# Side-chain edits at the interface of a minibinder and a dioxygenase subunit

The target is the probable protocatechuate 3,4-dioxygenase alpha chain protein.

Target sequence: MSFQATPSQTVGPYYRIGLEPLYCTEIAPAQAQGTQVEVAGSVFDGLGAPVGDALLEIWQADAAGIYDHVADPRRGDHDPAFHGWGRVPTDVQGRFAFRTIKPGRVPGPKGPQAPHLVVLVFMRGLLRAAPTRLYFGDDDLDGDAILAQVPVERRATLIAQLRTPGRYQWDVRMQGESETVFFSY

Starting minibinder sequence: SDSDENKEKVEKVAEYLAKKYDGIPAVMPEEDGDKYGLVFVPNEKYFYIFLVEIDDDGNVTIKKLLEKKVR

This is the structural model for those sequences.
């Protein structure tokens, strides 16, 4: 088979082309309510190689556990300084970092959820974003119904580890034996 | 099963929304995942979130929850 030169083979994820002005790694401004935290980590492919052209889209509730969208009935009490969205690229070594506040617990049908971030991972070769969640290792994670559906032995892939006060480590493994849990129906 | 049928419907909705809004879809289940699905459709200019509900009769409703301009 001859080589095919297509835009998708020579170009990273469509979110990376011309997106540098559109990144947002400071998700929480200084006036946002809540405990400021930093999350850092790396994205790896199925062979353990760093993914230097990955993009993470972050979505989270505010410090009171309220989302800034119309389906949250408490939206009127949402922190007006906080919008809960980030767009975080990896560097050439597959590393990423962002700062935010730790979200409050979002109500759910089976009780309050543990503090968490929604993370959408994009990389070359994916036709769809890979959705996952980030939980904080120093939080009480018992009672979160979404995490309870994850096999016990795989839950650690969703849990960011506190390394120093306010600083968490979280790696994303796109495939392989230690693959991060990604959600689907 | 109803779970497999609902998954197929949500996947079709995600494909429809991706084409309509020129983005790459992601589907995140809710806590009671067979009734609700969040469909994220980020693109270069916008971050979209849609709520997809499927009733007991299999009818699909789609509600735009967020349209955030990136710039």
């Amino acid at each position: 088979m001859s080589f095919q030169a297509t835009p998708s083979q020579t170009v990273g994820p469509y979110y990376r082309i011309g997106l540098e002005p559109l990144y947002c790694t400071e998700i929480a401004p200084a006036q946002a309510q809540g405990t400021q935290v930093e999350v850092a980590g790396s994205v790896f492919d199925g062979l353990g190689a760093p993914v230097g052209d990955a993009l993470l889209e972050i979505w989270q509730a505010d410090a009171a556990g309220i989302y800034d969208h119309v389906a949250d009935p408490r939206r009127g009490d949402h922190d007006p300084a906080f919008h809960g969205w980030g767009r975080v690229p990896t560097d050439v070594q597959g590393r990423f970092a962002f700062r935010t506040i730790k979200p409050g617990r979002v109500p759910g049908p089976k009780g309050p959820q543990a503090p968490h971030l929604v993370v959408l991972v994009f990389m070359r070769g994916l036709l769809r974003a890979a959705p996952t969640r980030l939980y904080f290792g120093d939080d009480d994670l018992d009672g979160d119904a979404i995490l309870a559906q994850v096999p016990v032995e795989r839950r650690a892939t969703l849990i960011a580890q506190l390394r120093t006060p306010g600083r968490y480590q979280w790696d994303v493994r796109m495939q392989g034996e230690s693959e991060t849990v990604f959600f689907s129906y | 099963s109803d779970s497999d049928e609902n998954k197929e419907k949500v996947e079709k909705v995600a494909e429809y929304l991706a084409k309509k809004y020129d983005g790459i879809p992601a589907v995140m289940p809710e806590e009671d995942g067979d009734k609700y699905g969040l469909v994220f459709v980020p693109n270069e200019k916008y971050f979209y979130i849609f709520l997809v509900e499927i009733d007991d009769d299999g009818n699909v409703t789609i509600k735009k929850l967020l349209e955030k301009k990136v710039r």

All structures, and all gains, losses and neutral effects on binding, are computational estimates rather than measurements.

## Strand 3 and the loop between strands 1 and 2

The first step, F47->Y in binder strand 3, gives weaker computed binding than the starting design. Binder F47 lies against target E57, W59 and W85. Tyrosine adds only a hydroxyl, but the variant cannot be placed reliably on the target, so no contacts explain the loss. F47 is retained.

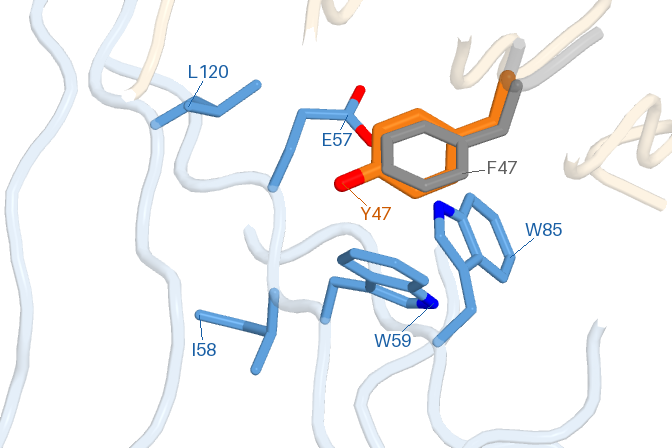
F47->Y with target E57, I58, W59, W85 and L120, showing the old side chain in gray, the new one in orange and target residues in blue. Each close-up shows one of several predicted models, with close polar atoms joined by dashes; the text goes by what most predictions agree on, which may be fewer bonds.

For the G33->P variant, binding to the target probably improves. The glycine, in the loop after binder strand 1, only grazes target Y185. Proline makes no lasting target contact, and binder V70 loses touch with target R87. The contacts do not explain the gain, though proline may help by stiffening the loop. The edit is carried forward.

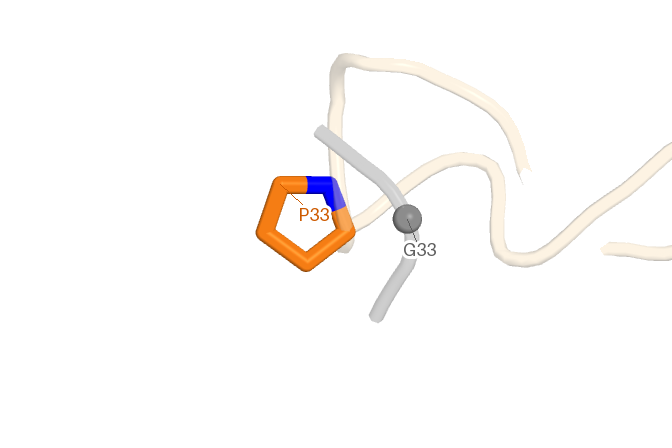
G33->P, with no target residue near enough to be drawn.

The predicted effect of F47->A on binding, judged against the best design so far, is a reduction. Alanine still touches target W59 and W85 but no longer reaches E57, and the backbone hydrogen bond from binder E44 to target R87 disappears. A methyl group presumably covers too little of the tryptophans to replace a ring. The edit is dropped.

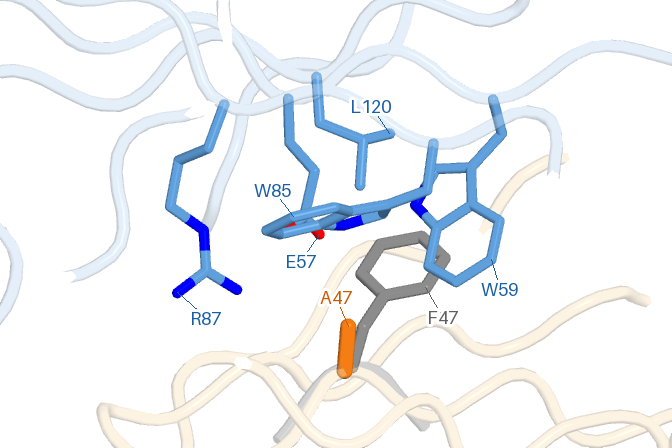
F47->A with target E57, W59, W85, R87 and L120.

Computed for E31->N, in the binder loop: weaker binding to the target. Glutamate lies along target P109, A145 and I146, whereas asparagine meets only P109. Binder P42 also loses contact with target L120. The shorter side chain seems unable to reach the target helix bearing A145 and I146, although the lost charge may matter too. E31 stays.

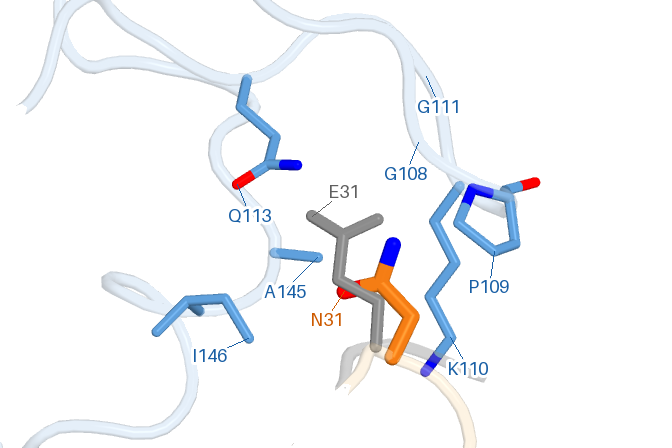
E31->N with target G108, P109, K110, G111, Q113, A145 and I146.

For the F47->L variant, predicted binding deteriorates. Leucine keeps target W85 but gives up E57 and W59, and new contacts elsewhere, including binder M28 with target R133, do not compensate. Hydrophobicity alone appears insufficient, since a branched aliphatic group lacks the broad, flat face of phenylalanine. F47 remains in place.

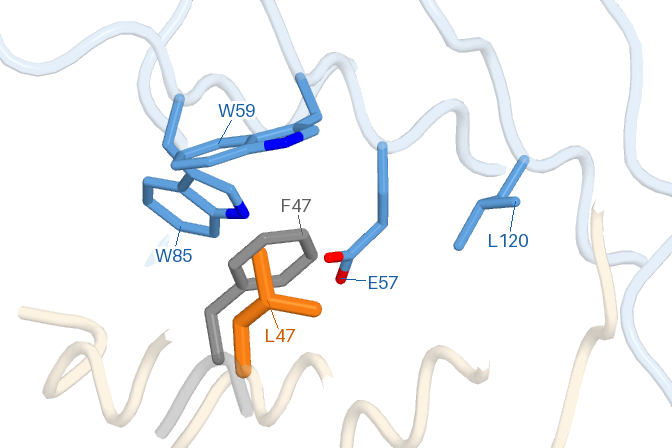
F47->L with target E57, W59, W85 and L120.

## The target's C-terminus and the backbone pairings

The computed effect of G37->N, in binder strand 2, is an improvement in binding. Glycine has no persistent partner on the target, while asparagine rests against the target's terminal Y185. Nearby, binder P33 now touches Y185, binder D34 hydrogen-bonds to it, and binder P29 meets target S184. The added side chain plausibly helps seat the target's tail against the loop. N37 is carried forward with P33.

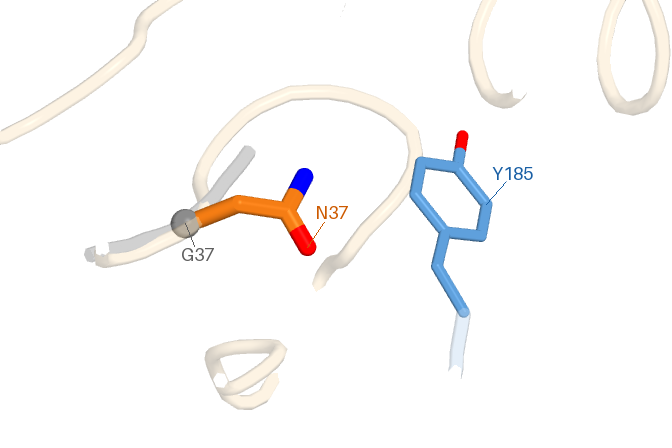
G37->N with target Y185.

Computed for L65->W, in binder strand 4: much weaker binding. Leucine sits against target H69, V70 and A71, and its backbone hydrogen-bonds to that of target V70. Tryptophan keeps H69 and A71 but loses both interactions with target V70, suggesting that its bulk pushes the backbones apart. Binder P29 and P33 also lose contacts with the target's tail. The edit is discarded.

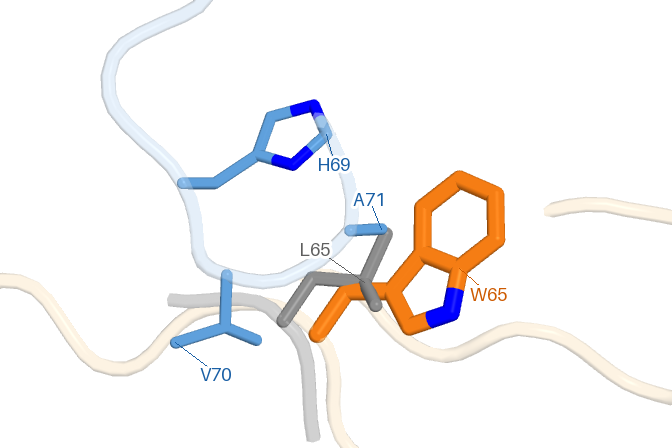
L65->W with target H69, V70 and A71.

For E31->N, now tried with N37 present, predicted binding deteriorates sharply. In the best design so far, binder E31 touches target P109, A145 and I146 and hydrogen-bonds to the backbone of target K110. The variant yields no dependable binding geometry, so its contacts are unknown, but the direction agrees with the earlier asparagine step. E31 is kept.

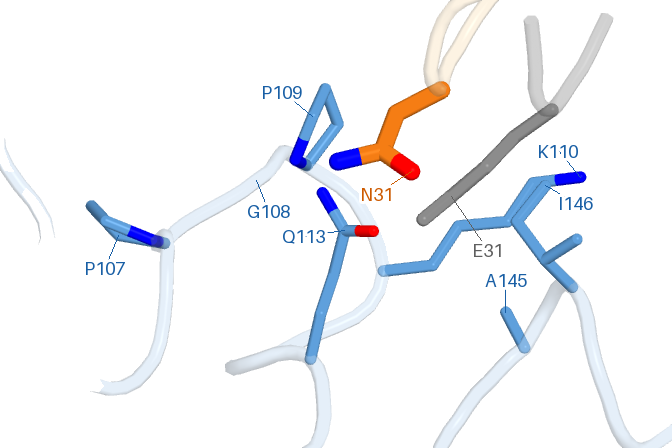
E31->N with target P107, G108, P109, K110, Q113, A145 and I146.

The predicted effect of A26->R, in binder strand 1, is a large reduction in binding. Alanine touches target L120, next to where binder P25 pairs its backbone with target A129. The arginine variant has no trustworthy modelled placement. A long, charged side chain may not fit this close, nonpolar spot, but no contacts confirm that. A26 stays.

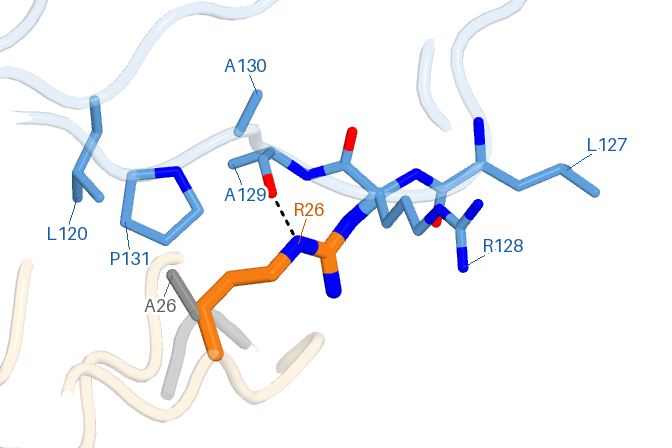
A26->R with target L120, L127, R128, A129, A130 and P131.

Computed for P29->I, further along the same strand: much weaker binding. Proline contacts target F183 and S184, while isoleucine shifts to S184 and Y185. Binder E30 gains a salt bridge to target R133, and binder V27 and N37 form new interactions with Y185, but binder P33 and D34 lose theirs. The rearranged tail is apparently less favorable despite the additions, and P29 is retained.

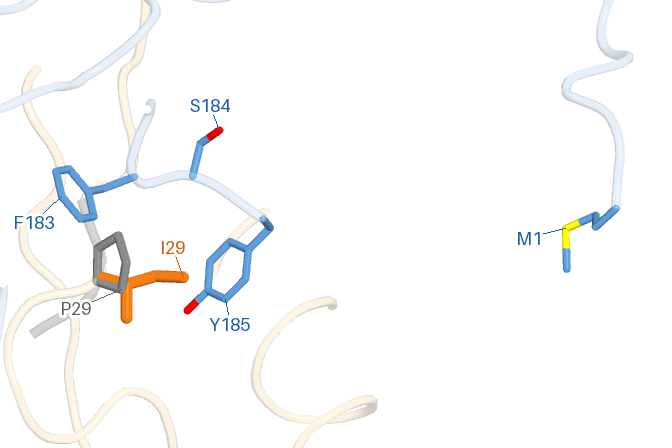
P29->I with target M1, F183, S184 and Y185.

For the P33->F variant, binding is expected to deteriorate greatly. The loop proline touches target Y185 and makes a backbone hydrogen bond to it. Phenylalanine keeps the contact and reaches target M1, but that hydrogen bond is lost, as is the one from binder D34 to Y185. With proline favored over both glycine and phenylalanine, loop shape seems to matter more here than side-chain area. P33 stays.

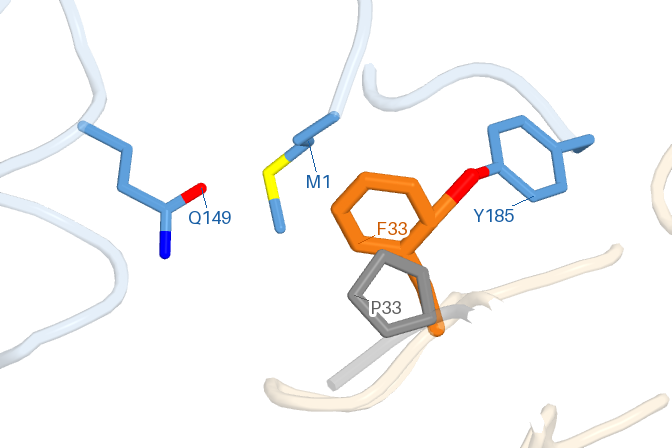
P33->F with target M1, Q149 and Y185.

## Around target E57 and R128

The predicted effect of P42->S, in binder strand 2, is a large improvement in binding over the best design so far. Proline merely rests against target E57, whereas serine hydrogen-bonds to it and also touches target F122. A small hydroxyl-bearing side chain can give the carboxylate a donor that proline lacks, which likely accounts for the gain. S42 is carried forward with P33 and N37.

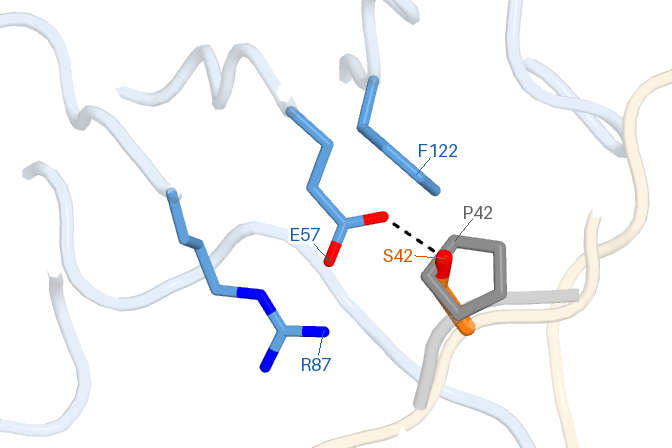
P42->S with target E57, R87 and F122.

Computed for S42->I: much weaker binding to the target. Isoleucine contacts target E57, L120 and F122, but the hydrogen bond to E57 is gone. Because F122 contact survives and proline is still absent, serine's advantage probably lies in its hydroxyl, its small size or both. Serine is kept.

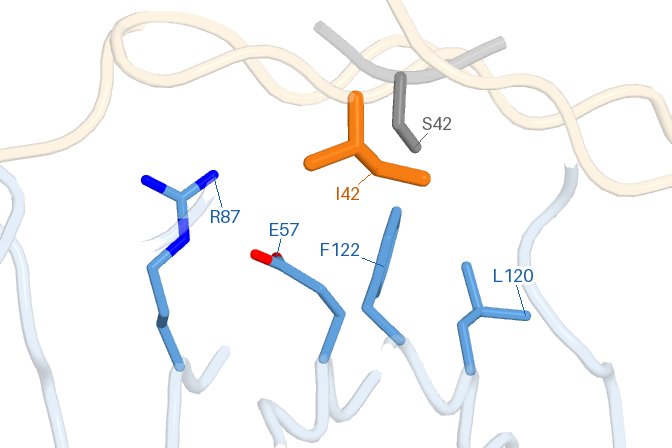
S42->I with target E57, R87, L120 and F122.

For the E15->D variant, in binder helix 1, predicted binding persists essentially unchanged. Either acid forms a salt bridge with target R128, so the shorter reach appears tolerable. Binder E11 trades its own bridge to R128 for a simple contact, and binder V70 loses target R87, without evident net cost. The design keeps E15.

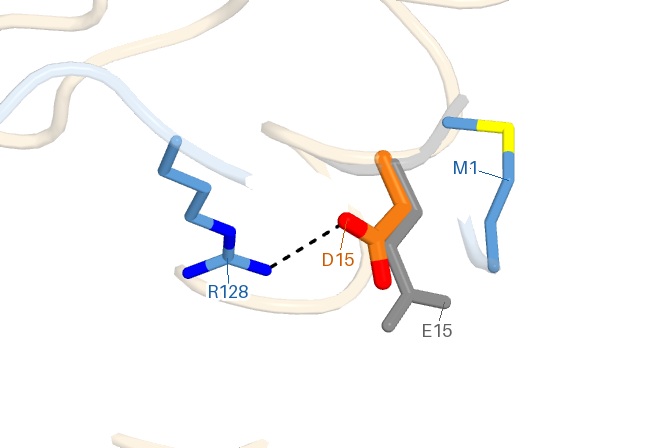
E15->D with target M1 and R128.

The computed effect of F47->Y, revisited with P33, N37 and S42 in the binder, is a large reduction in binding. Tyrosine retains target W59 and W85 but loses E57. Binder S42 also parts from target F122, and binder E44 loses its backbone hydrogen bond to target R87. The extra hydroxyl may crowd a site that phenylalanine already fills, disturbing its neighbors. The edit is dropped.

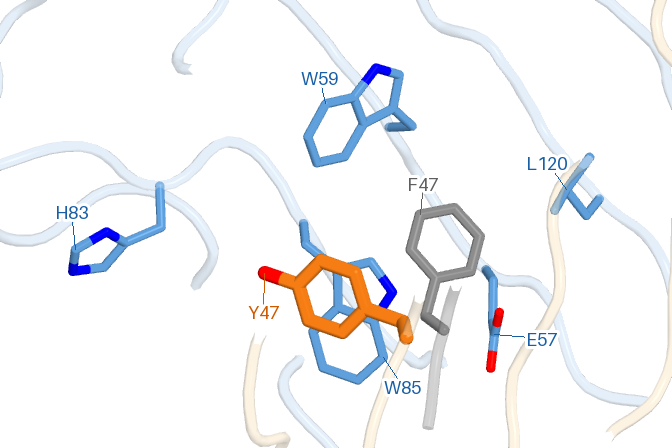
F47->Y with target E57, W59, H83, W85 and L120.

Computed for E11->Y, in binder helix 1: essentially unaltered binding. Glutamate makes a salt bridge and a backbone hydrogen bond with target R128. Tyrosine instead lies against target R128 and Y185, and both it and binder K7 hydrogen-bond to the Y185 backbone. The new interactions seem roughly to offset the old, and E11 is retained.

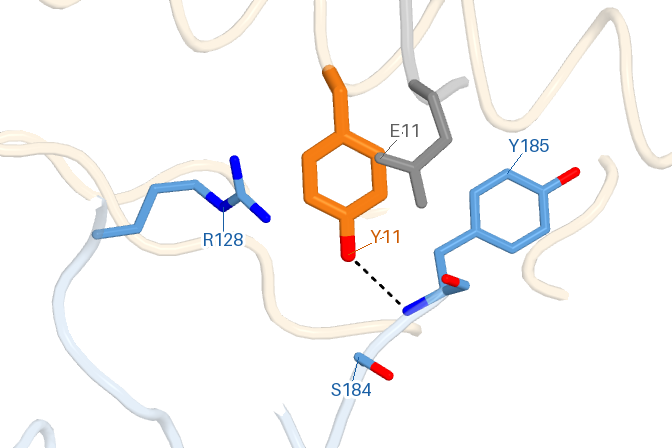
E11->Y with target R128, S184 and Y185.

## The whole interface

The best design overall carries G33->P + G37->N + P42->S and is predicted to bind far better than the starting design, with a confidently modelled interface.

Final sequence: SDSDENKEKVEKVAEYLAKKYDGIPAVMPEEDPDKYNLVFVSNEKYFYIFLVEIDDDGNVTIKKLLEKKVR

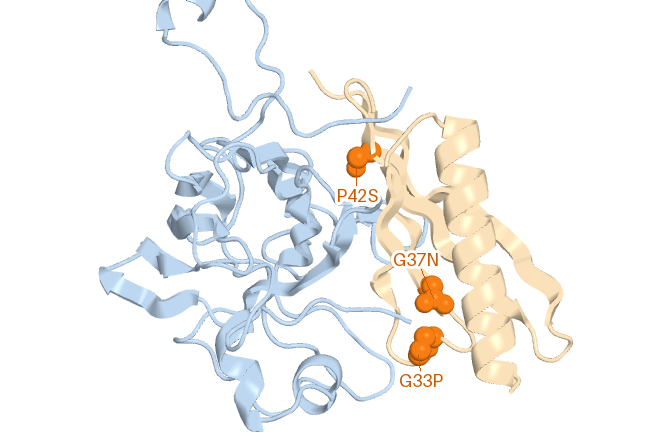
The whole final complex, with the target in pale blue, the binder in pale orange and the side chains that differ from the start as orange spheres.

Against the target's sheet, the predictions favor phenylalanine at binder position 47, facing target E57, W59 and W85, over alanine, leucine or tyrosine. At binder position 42 they favor a small hydrogen-bond donor for target E57, with serine well ahead of proline and isoleucine. Binder F40, I49 and L66 add hydrophobic cover for target W59, although no step tests them.

Around the target's C-terminus, the predictions favor prolines at binder positions 29 and 33 and asparagine at 37, an arrangement in which binder D34 hydrogen-bonds to target Y185. Glutamate at binder position 31 is preferred to asparagine, probably for its reach toward target A145 and I146. The binder helix facing target R128 appears more permissive, accepting aspartate at 15 or tyrosine at 11.

The predictions disfavor the larger side chains tried near the backbone pairings, where binder A26 and L65 fare much better than arginine and tryptophan, respectively. They also disfavor edits that gain nonpolar contact at the expense of the hydrogen bonds from binder S42 to target E57 or from the binder loop to target Y185.